The binder covered a surface of arsenate reductase made of an exposed loop, the helix that follows it and part of a helix nearer the C-terminus. A few hydrophobic side chains lay there among many charged ones.

Target sequence: MKVLFLCTENSCRSQMAEAIAKHFHSDVFDAYSAGVRPKFVNPLAKKVLEEWGINASYLRSKSLKEFEDQTFDLVITLCDSAKEECPFFPGAKKMIHRGFPDPSKATGTEEEILNTFRKVRDEIKSFIDELADKYRPQSRS

The starting design was a three-helix minibinder of 63 residues: DEERFEEIREEADELYRFMDSDPELREYMRYYKGSAKESPKFIIVLRAFQALKKEYDRVAAQQ

Backbone model:
């Protein structure tokens, strides 16, 4: 199924969601991500993905406008700002919202900040695992 | 100022290409699970990204 993950800047949470869905559930998802106001990928987000062996070098921050003429089976907003600024996506068959903490706002020691990125990564993984179980196509045998 | 935002994104992309081409940073990204302080090169890159973020925010505030 074709899925689009949305955040405001497409720097952290939506990048993690795209990468995780592609790496662990490519049999279920054709995954993409975008931002309402794209910035650039956060290096700590790339760091925690690569700790899991995920290739994050292809990730880039993308405008929602790149996808405005496409259809998606599912569009998911991952932060309250993205839900507010893009309450409807015309090409979406279904839209849902699942907010996660913004790891870029983490404070503390370098280790504490990195562990916050890891925690958000883990939470996103759990969510995407649940989605994959819900939408896994049945075998044709 | 969409042209300036695009220039900032291009500079960030150049930093990522540097990170991808440097063997020490590639190894750090995949294998070090401790704090960022264990790689002086990574800290320099983080500071460069922080500078780009400041410039992005400065341009955005002028709109």
């Amino acid at each position: 199924m074709k899925v689009l993950f949305l955040c405001t800047e497409n720097s952290c949470r939506s990048q993690m969601a795209e990468a995780i869905a592609k790496h662990f559930h490519s049999d279920v998802f054709d995954a993409y991500s975008a931002g309402v106001r794209p910035k650039f990928v956060n290096p700590l987000a790339k760091k925690v993905l690569e700790e899991w062996g995920i290739n994050a070098s292809y990730l880039r921050s993308k405008s929602l406008k790149e996808f405005e003429d496409q259809t998606f089976d599912l569009v998911i907003t991952l932060c309250d700002s993205a839900k507010e600024e893009c309450p409807f996506f015309p090409g979406a068959k279904k839209m849902i919202h699942r907010g996660f903490p913004d790891p870029s706002k983490a404070t503390g020691t370098e280790e504490e900040i990195l562990n916050t990125f890891r925690k958000v990564r883990d939470e996103i993984k759990s969510f995407i695992d649940e989605l994959a179980d819900k939408y896994r196509p049945q075998s044709r045998s | 100022d969409e042209e300036r935002f695009e220039e900032i994104r291009e500079e960030a992309d150049e930093l990522y290409r540097f990170m991808d081409s440097d063997p020490e940073l590639r190894e750090y990204m995949r294998y070090y699970k401790g704090s960022a302080k264990e790689s002086p090169k990574f800290i320099i890159v983080l500071r460069a990204f922080q500078a780009l973020k400041k410039e992005y925010d400065r341009v955005a505030a002028q709109q």

All structures and effects described here came from structure prediction, and real binding may differ. Each trial altered the parent sequence, meaning the best design up to that point.

## Trial 1: position 49

The substitution F to V at position 49 replaced a helix 3 ring that rested against target F40 and P43. Computed binding fell sharply. The variant could not be placed reliably on the target, suggesting that valine was too short to cover this hydrophobic patch.

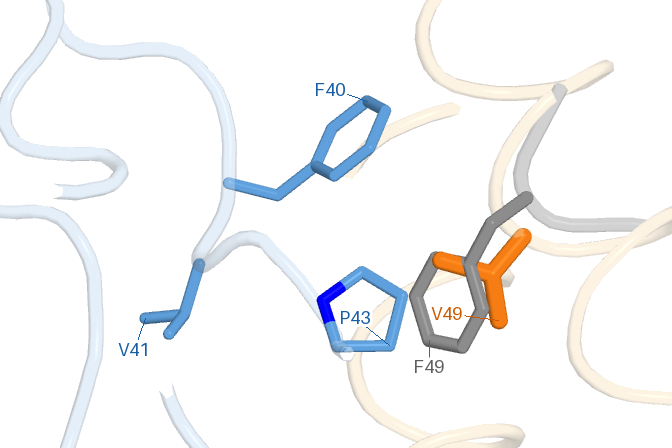
F to V at position 49, overlaid on the parent pose, with the old side chain gray, the new one orange and target F40, V41 and P43 blue. Throughout, dashed lines are the polar contacts of just the one model drawn; the text counts only contacts that most of the models share.

## Trial 2: position 38

E to M at position 38 changed a loop residue that had no consistent target partner. The modelled interaction became much stronger, and this variant became the parent sequence. M38 lay against target E110, I113 and L114 and made a backbone hydrogen bond to E110. Methionine probably helped by covering nonpolar surface while removing a negative charge near target glutamates.

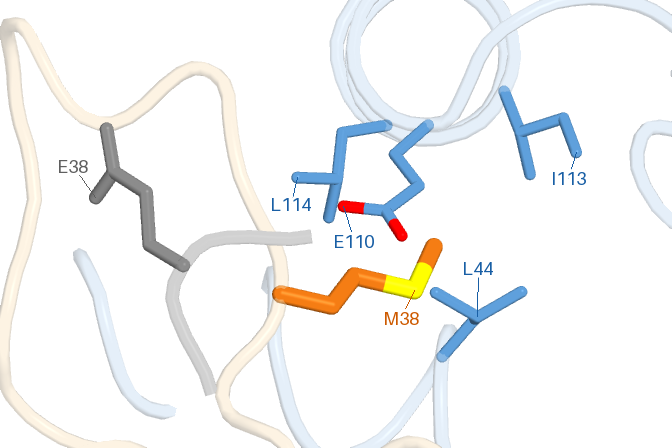
E to M at position 38, with target L44, E110, I113 and L114.

## Trial 3: position 26

In helix 2, R to H at position 26 replaced an arginine with no lasting contact across the interface. Predicted affinity was lower. Histidine found no partner either, and although contacts elsewhere disappeared, including binder M19 against target K46, nothing at the site itself explained the result.

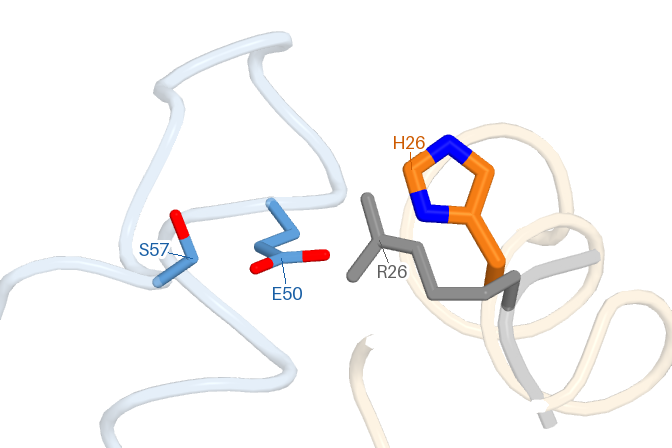
R to H at position 26, with target E50 and S57.

## Trial 4: positions 26 and 57

R to A at position 26 was paired with D to W at position 57, where the helix 3 aspartate formed a salt bridge with target K39. The variant was expected to be a weaker binder. A26 made no regular contact, and W57 only grazed target E9 and K39. Losing the salt bridge was a plausible cause, but so was losing binder R26.

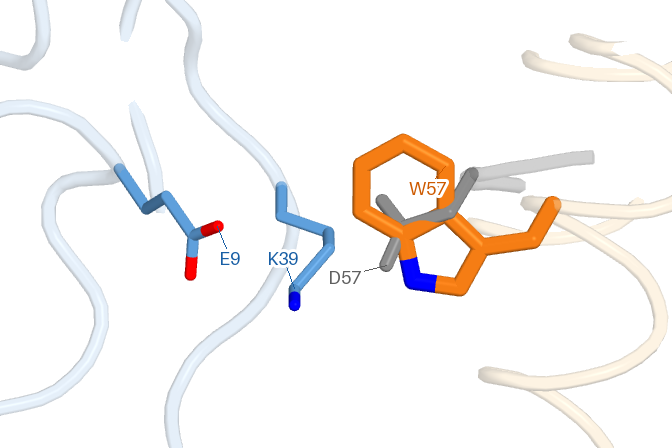
D to W at position 57, with target E9 and K39.

## Trial 5: position 42

F to H at position 42 altered a helix 3 ring lying against target P43, L44 and K47. By the model, this variant was far less likely to bind. No dependable bound arrangement emerged, perhaps because the smaller, polar ring was a poor match for proline and leucine.

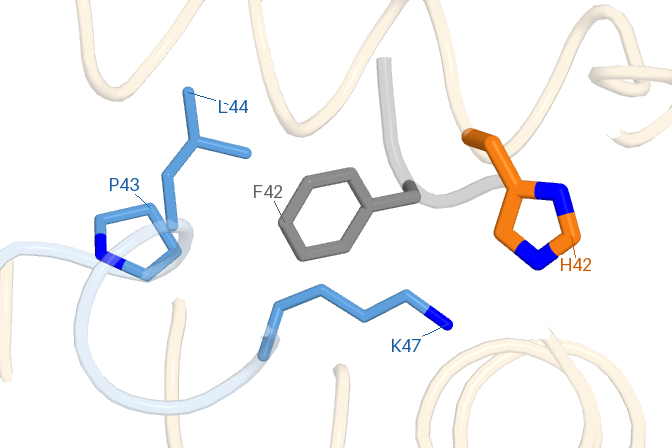
F to H at position 42, with target P43, L44 and K47.

## Trial 6: positions 29 and 35

This trial combined M to Y at position 29 with S to K at position 35. M29 in helix 2 lay along target K46, K47 and E50, while S35 in the loop brushed target L114 and R118. Computed binding went down steeply. Y29 kept both lysine contacts and hydrogen-bonded to the backbone of target P43, but K35 had no stable partner and binder F42 lost contact with P43. Either the bulky ring or a positive charge near target R118 could have been responsible.

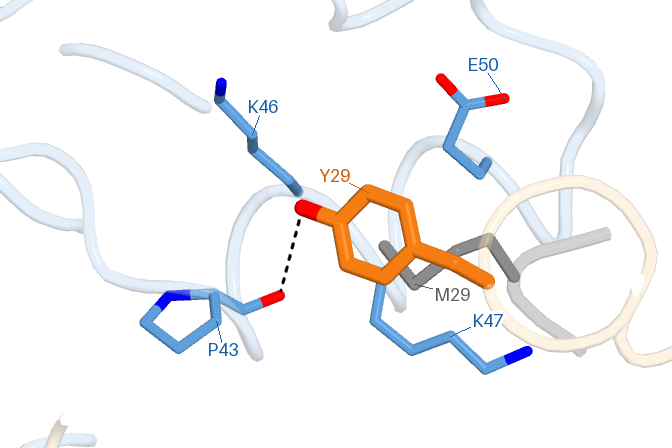
M to Y at position 29, with target P43, K46, K47 and E50.

## Trial 7: positions 32 and 53

Y to K at position 32 replaced a loop tyrosine touching target E51, and K to D at position 53 replaced a helix 3 lysine close to the like charge of target K39. Predicted affinity rose, and both substitutions were carried forward. K32 touched target G53, while D53 formed a salt bridge with K39. Turning repulsion into attraction was an appealing explanation, though neither substitution was tested alone.

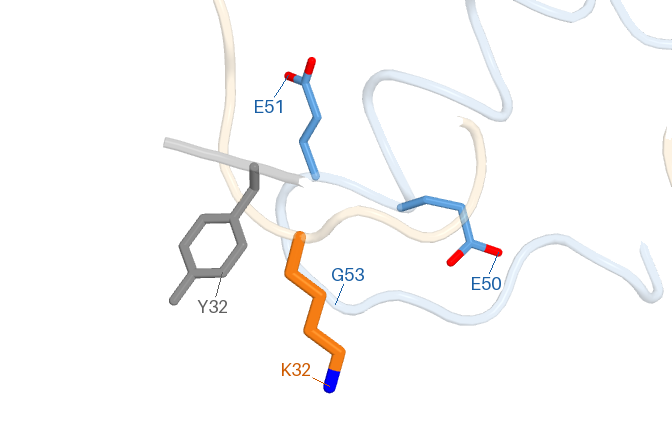
Y to K at position 32, with target E50, E51 and G53.

## Trial 8: positions 12 and 30

A to K at position 12 came with R to F at position 30. A12 in helix 1 sat against target F40, whereas R30 in helix 2 scarcely reached target E50. The modelled interaction was far weaker, and the binder's placement became uncertain. A long, charged lysine may not have fitted beside F40, but an effect of position 30 could not be excluded.

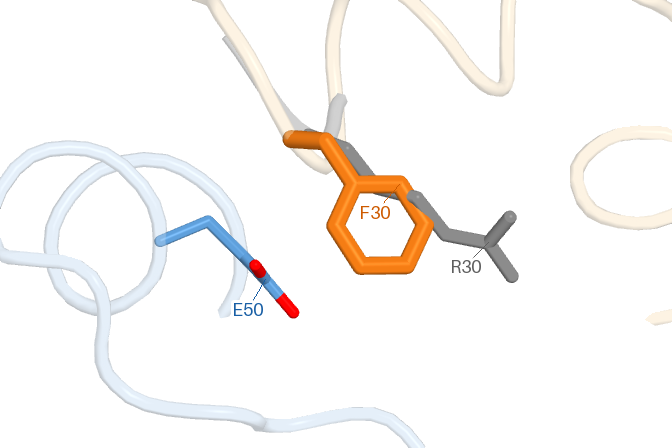
R to F at position 30, overlaid on the parent pose, with target E50.

## Trial 9: positions 53 and 56

The substitutions were D to R at position 53 and Y to F at position 56, both in helix 3. D53 paired with target K39, and Y56 touched target P38 and K39 while hydrogen-bonding to the backbone of R37 and P38. Computed binding went down. R53 formed a salt bridge with target E9 but put positive charge back beside K39, and F56 touched only K39. Renewed repulsion may have outweighed the new bridge, though this trial alone could not separate the two changes.

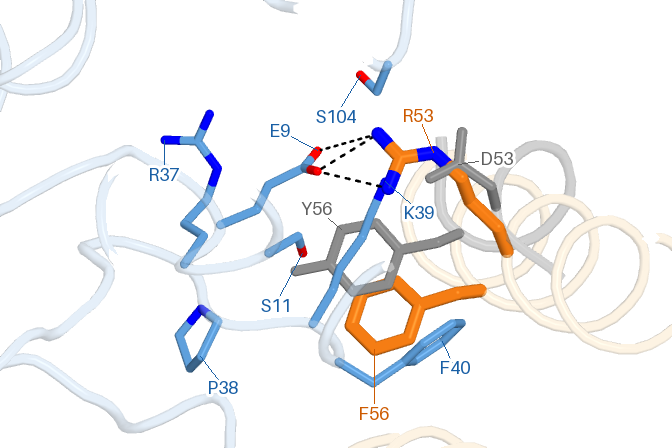
D to R at position 53 and Y to F at position 56, with target E9, S11, R37, P38, K39, F40 and S104.

## Trial 10: position 56

Y to F at position 56 was next made alone, removing the hydroxyl from a tyrosine bonded to the target backbone. Predicted affinity was essentially unchanged, and the parent sequence was retained. F56 lay against target R37, P38 and K39, and binder F5 gained contact with R37. The hydrogen bonds seemed dispensable, which pointed to R53 as the liability in trial 9.

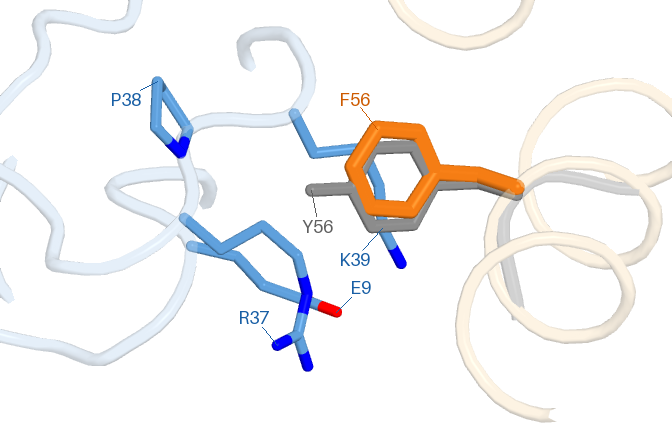
Y to F at position 56, with target E9, R37, P38 and K39.

## Trial 11: positions 5 and 56

F to I at position 5, a helix 1 site without a regular contact in the parent sequence, accompanied Y to F at position 56. The model rated this variant less likely to bind. I5 did not engage the target, and F56 touched only target P38 and K39. Comparison with trial 10 implicated isoleucine, perhaps because it could not reach target R37 as the ring had there.

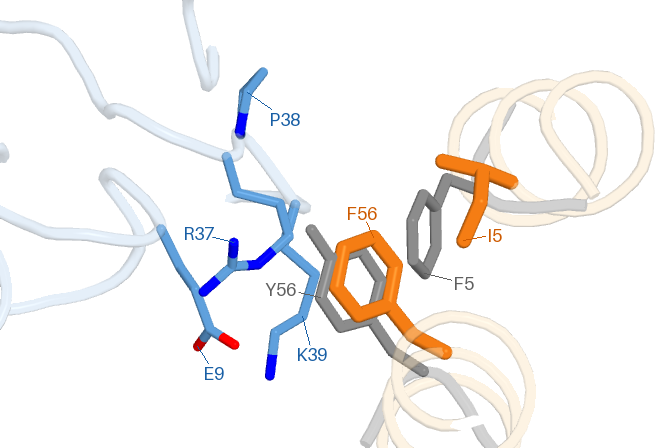
F to I at position 5 and Y to F at position 56, with target E9, R37, P38 and K39.

## Trial 12: positions 29 and 36

M to L at position 29 was combined with A to G at position 36. M29 contacted target K46 and K47, and A36 in the loop lightly touched target E111. The modelled interaction weakened. L29 kept only K47, while G36 still skimmed E111. Leucine's shorter reach and glycine's flexibility were both possible causes.

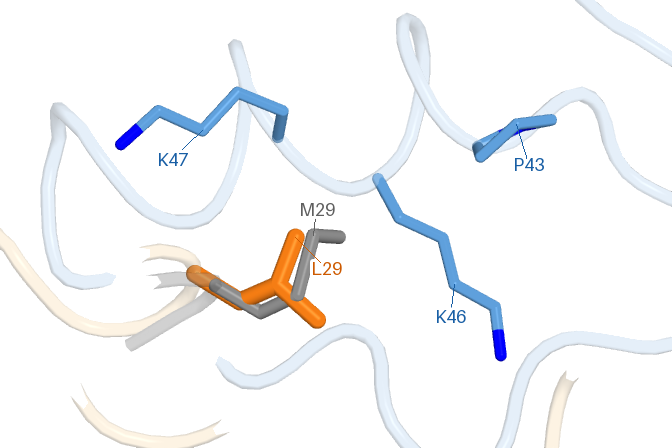
M to L at position 29, with target P43, K46 and K47.

## Trial 13: positions 31 and 56

Y to S at position 31 joined Y to F at position 56. Y31, in the loop, had only glancing contacts with target K47, E50 and E51. Computed binding went up, and both substitutions entered the parent sequence. S31 made a backbone hydrogen bond to target K47, and F56 sat as in trial 10. Since F56 alone had been neutral, serine probably supplied the gain, perhaps by letting the loop settle closer.

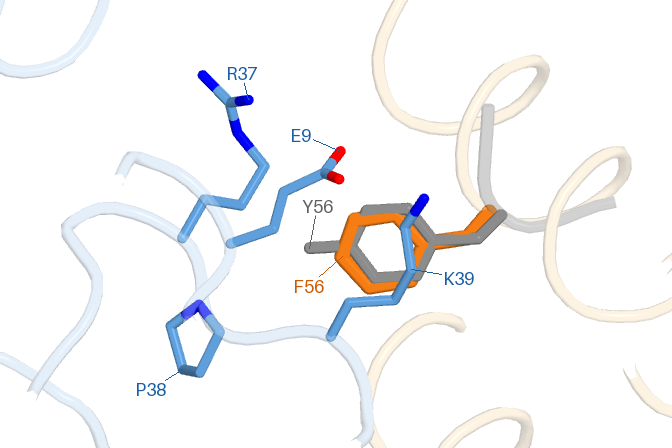
Y to F at position 56, with target E9, R37, P38 and K39.

## Trial 14: positions 33 and 34

K to D at position 33 and G to E at position 34 changed neighbouring loop residues. K33 had grazed target K47 and E51, and G34 had grazed target E51 and R118. The variant was expected to be a stronger binder and became the parent sequence. D33 had no settled partner, but E34 formed a salt bridge with target R121, leaned on E51 and R118, and made a backbone hydrogen bond to R118. A more acidic loop plausibly suited these arginines despite the nearby charge of E51, although each substitution's share was unresolved.

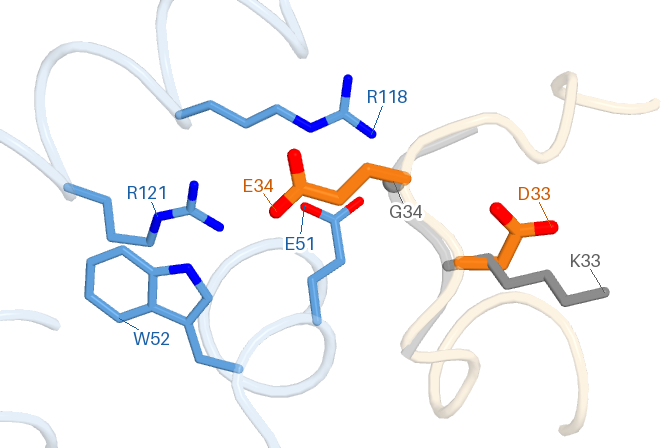
K to D at position 33 and G to E at position 34, with target E51, W52, R118 and R121.

## Trial 15: positions 43 and 49

In helix 3, I to E at position 43 replaced a residue touching target E110, and F to Y at position 49 added a hydroxyl to the ring on target F40 and P43. Predicted affinity dropped. E43 placed negative charge beside E110, while Y49 kept the ring's contacts and added target N42. Repulsion or the cost of burying a hydroxyl could have accounted for the loss.

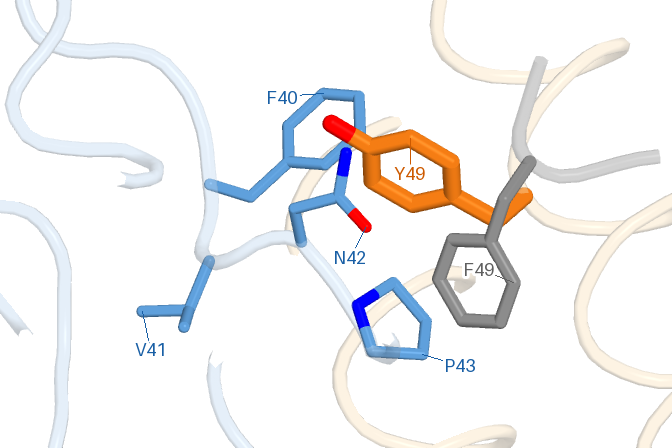
F to Y at position 49, with target F40, V41, N42 and P43.

## Trial 16: positions 43 and 49 again

The same two residues were changed by I to V at position 43 and F to N at position 49. The modelled interaction became much weaker, and the binder shifted on the target. V43 still touched target E110, while N49 hydrogen-bonded to target N42 and kept P43 but lost F40. Together with trial 1, this suggested that the missing ring mattered, though valine at position 43 was never tested alone.

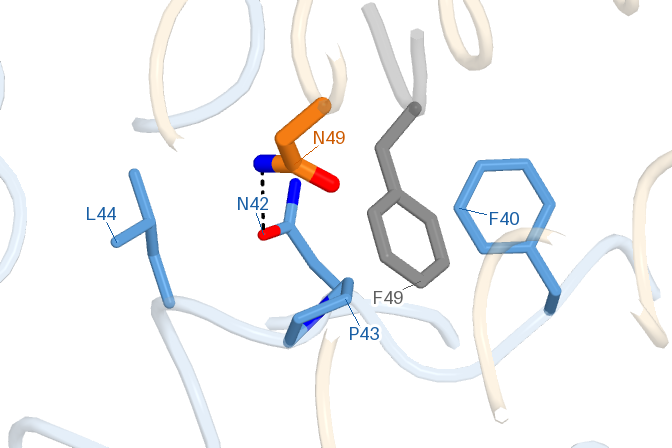
F to N at position 49, with target F40, N42, P43 and L44.

## Trial 17: positions 9 and 31

R to D at position 9 was made with S to N at position 31. R9 in helix 1 touched target P38 and hydrogen-bonded to its backbone, and S31 made a backbone hydrogen bond to target K47. Computed binding declined. N31 preserved that bond, whereas D9 lost P38 and only brushed target K39, making the missing arginine the likelier, though unproven, cause.

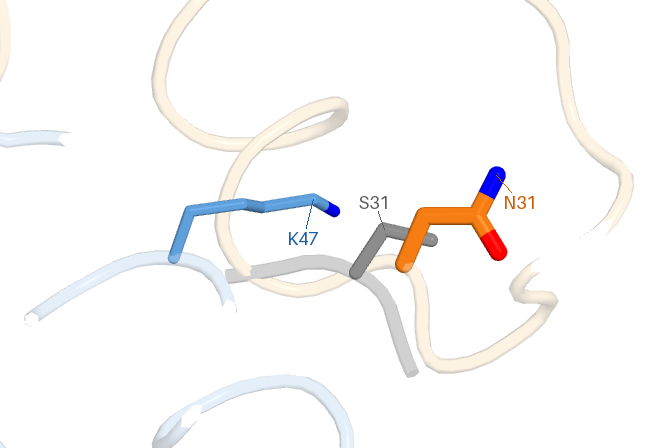
S to N at position 31, with target K47.

## The best design and what the predictions favored

The best design was that of trial 14, with a predicted affinity far higher than the starting design's: DEERFEEIREEADELYRFMDSDPELREYMRSKDESAKMSPKFIIVLRAFQALDKEFDRVAAQQ

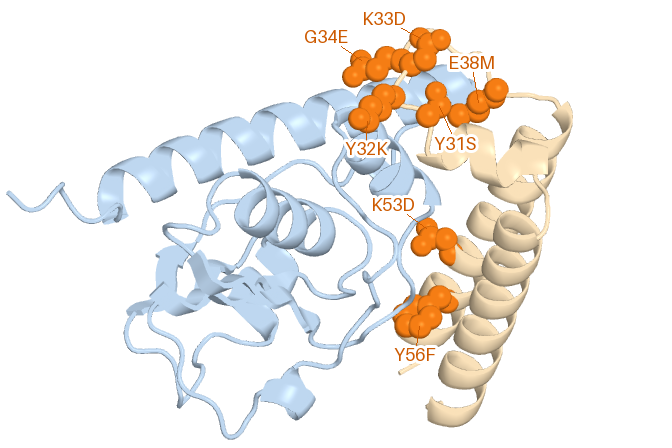
The whole final complex, with the target pale blue, the binder pale orange and side chains that differ from the start shown as orange spheres.

The predictions favored hydrophobic cover for target F40, P43 and L44, supplied by phenylalanines at binder positions 42 and 49 with I8, A12, Y16, L46 and L52 around them. Methionine at position 38, reaching toward target L114, gave the clearest gain from a single substitution. The best design also kept binder M29 along target K46 and K47, and binder F5 and R9 beside target R37 and P38. Position 56 accepted either tyrosine or phenylalanine, and a small serine appeared to suit position 31.

Around this core, the predictions favored complementary charge, with acids at binder positions 53 and 57 facing target K39 and an acidic loop presenting E34 to target R118 and R121. They argued against smaller or more polar replacements for the two central phenylalanines, positive charge at position 53 and replacing binder R26. Less certainly, because the evidence came from paired substitutions, they also disfavored a long charged residue at position 12 and an acid at position 43 beside target E110.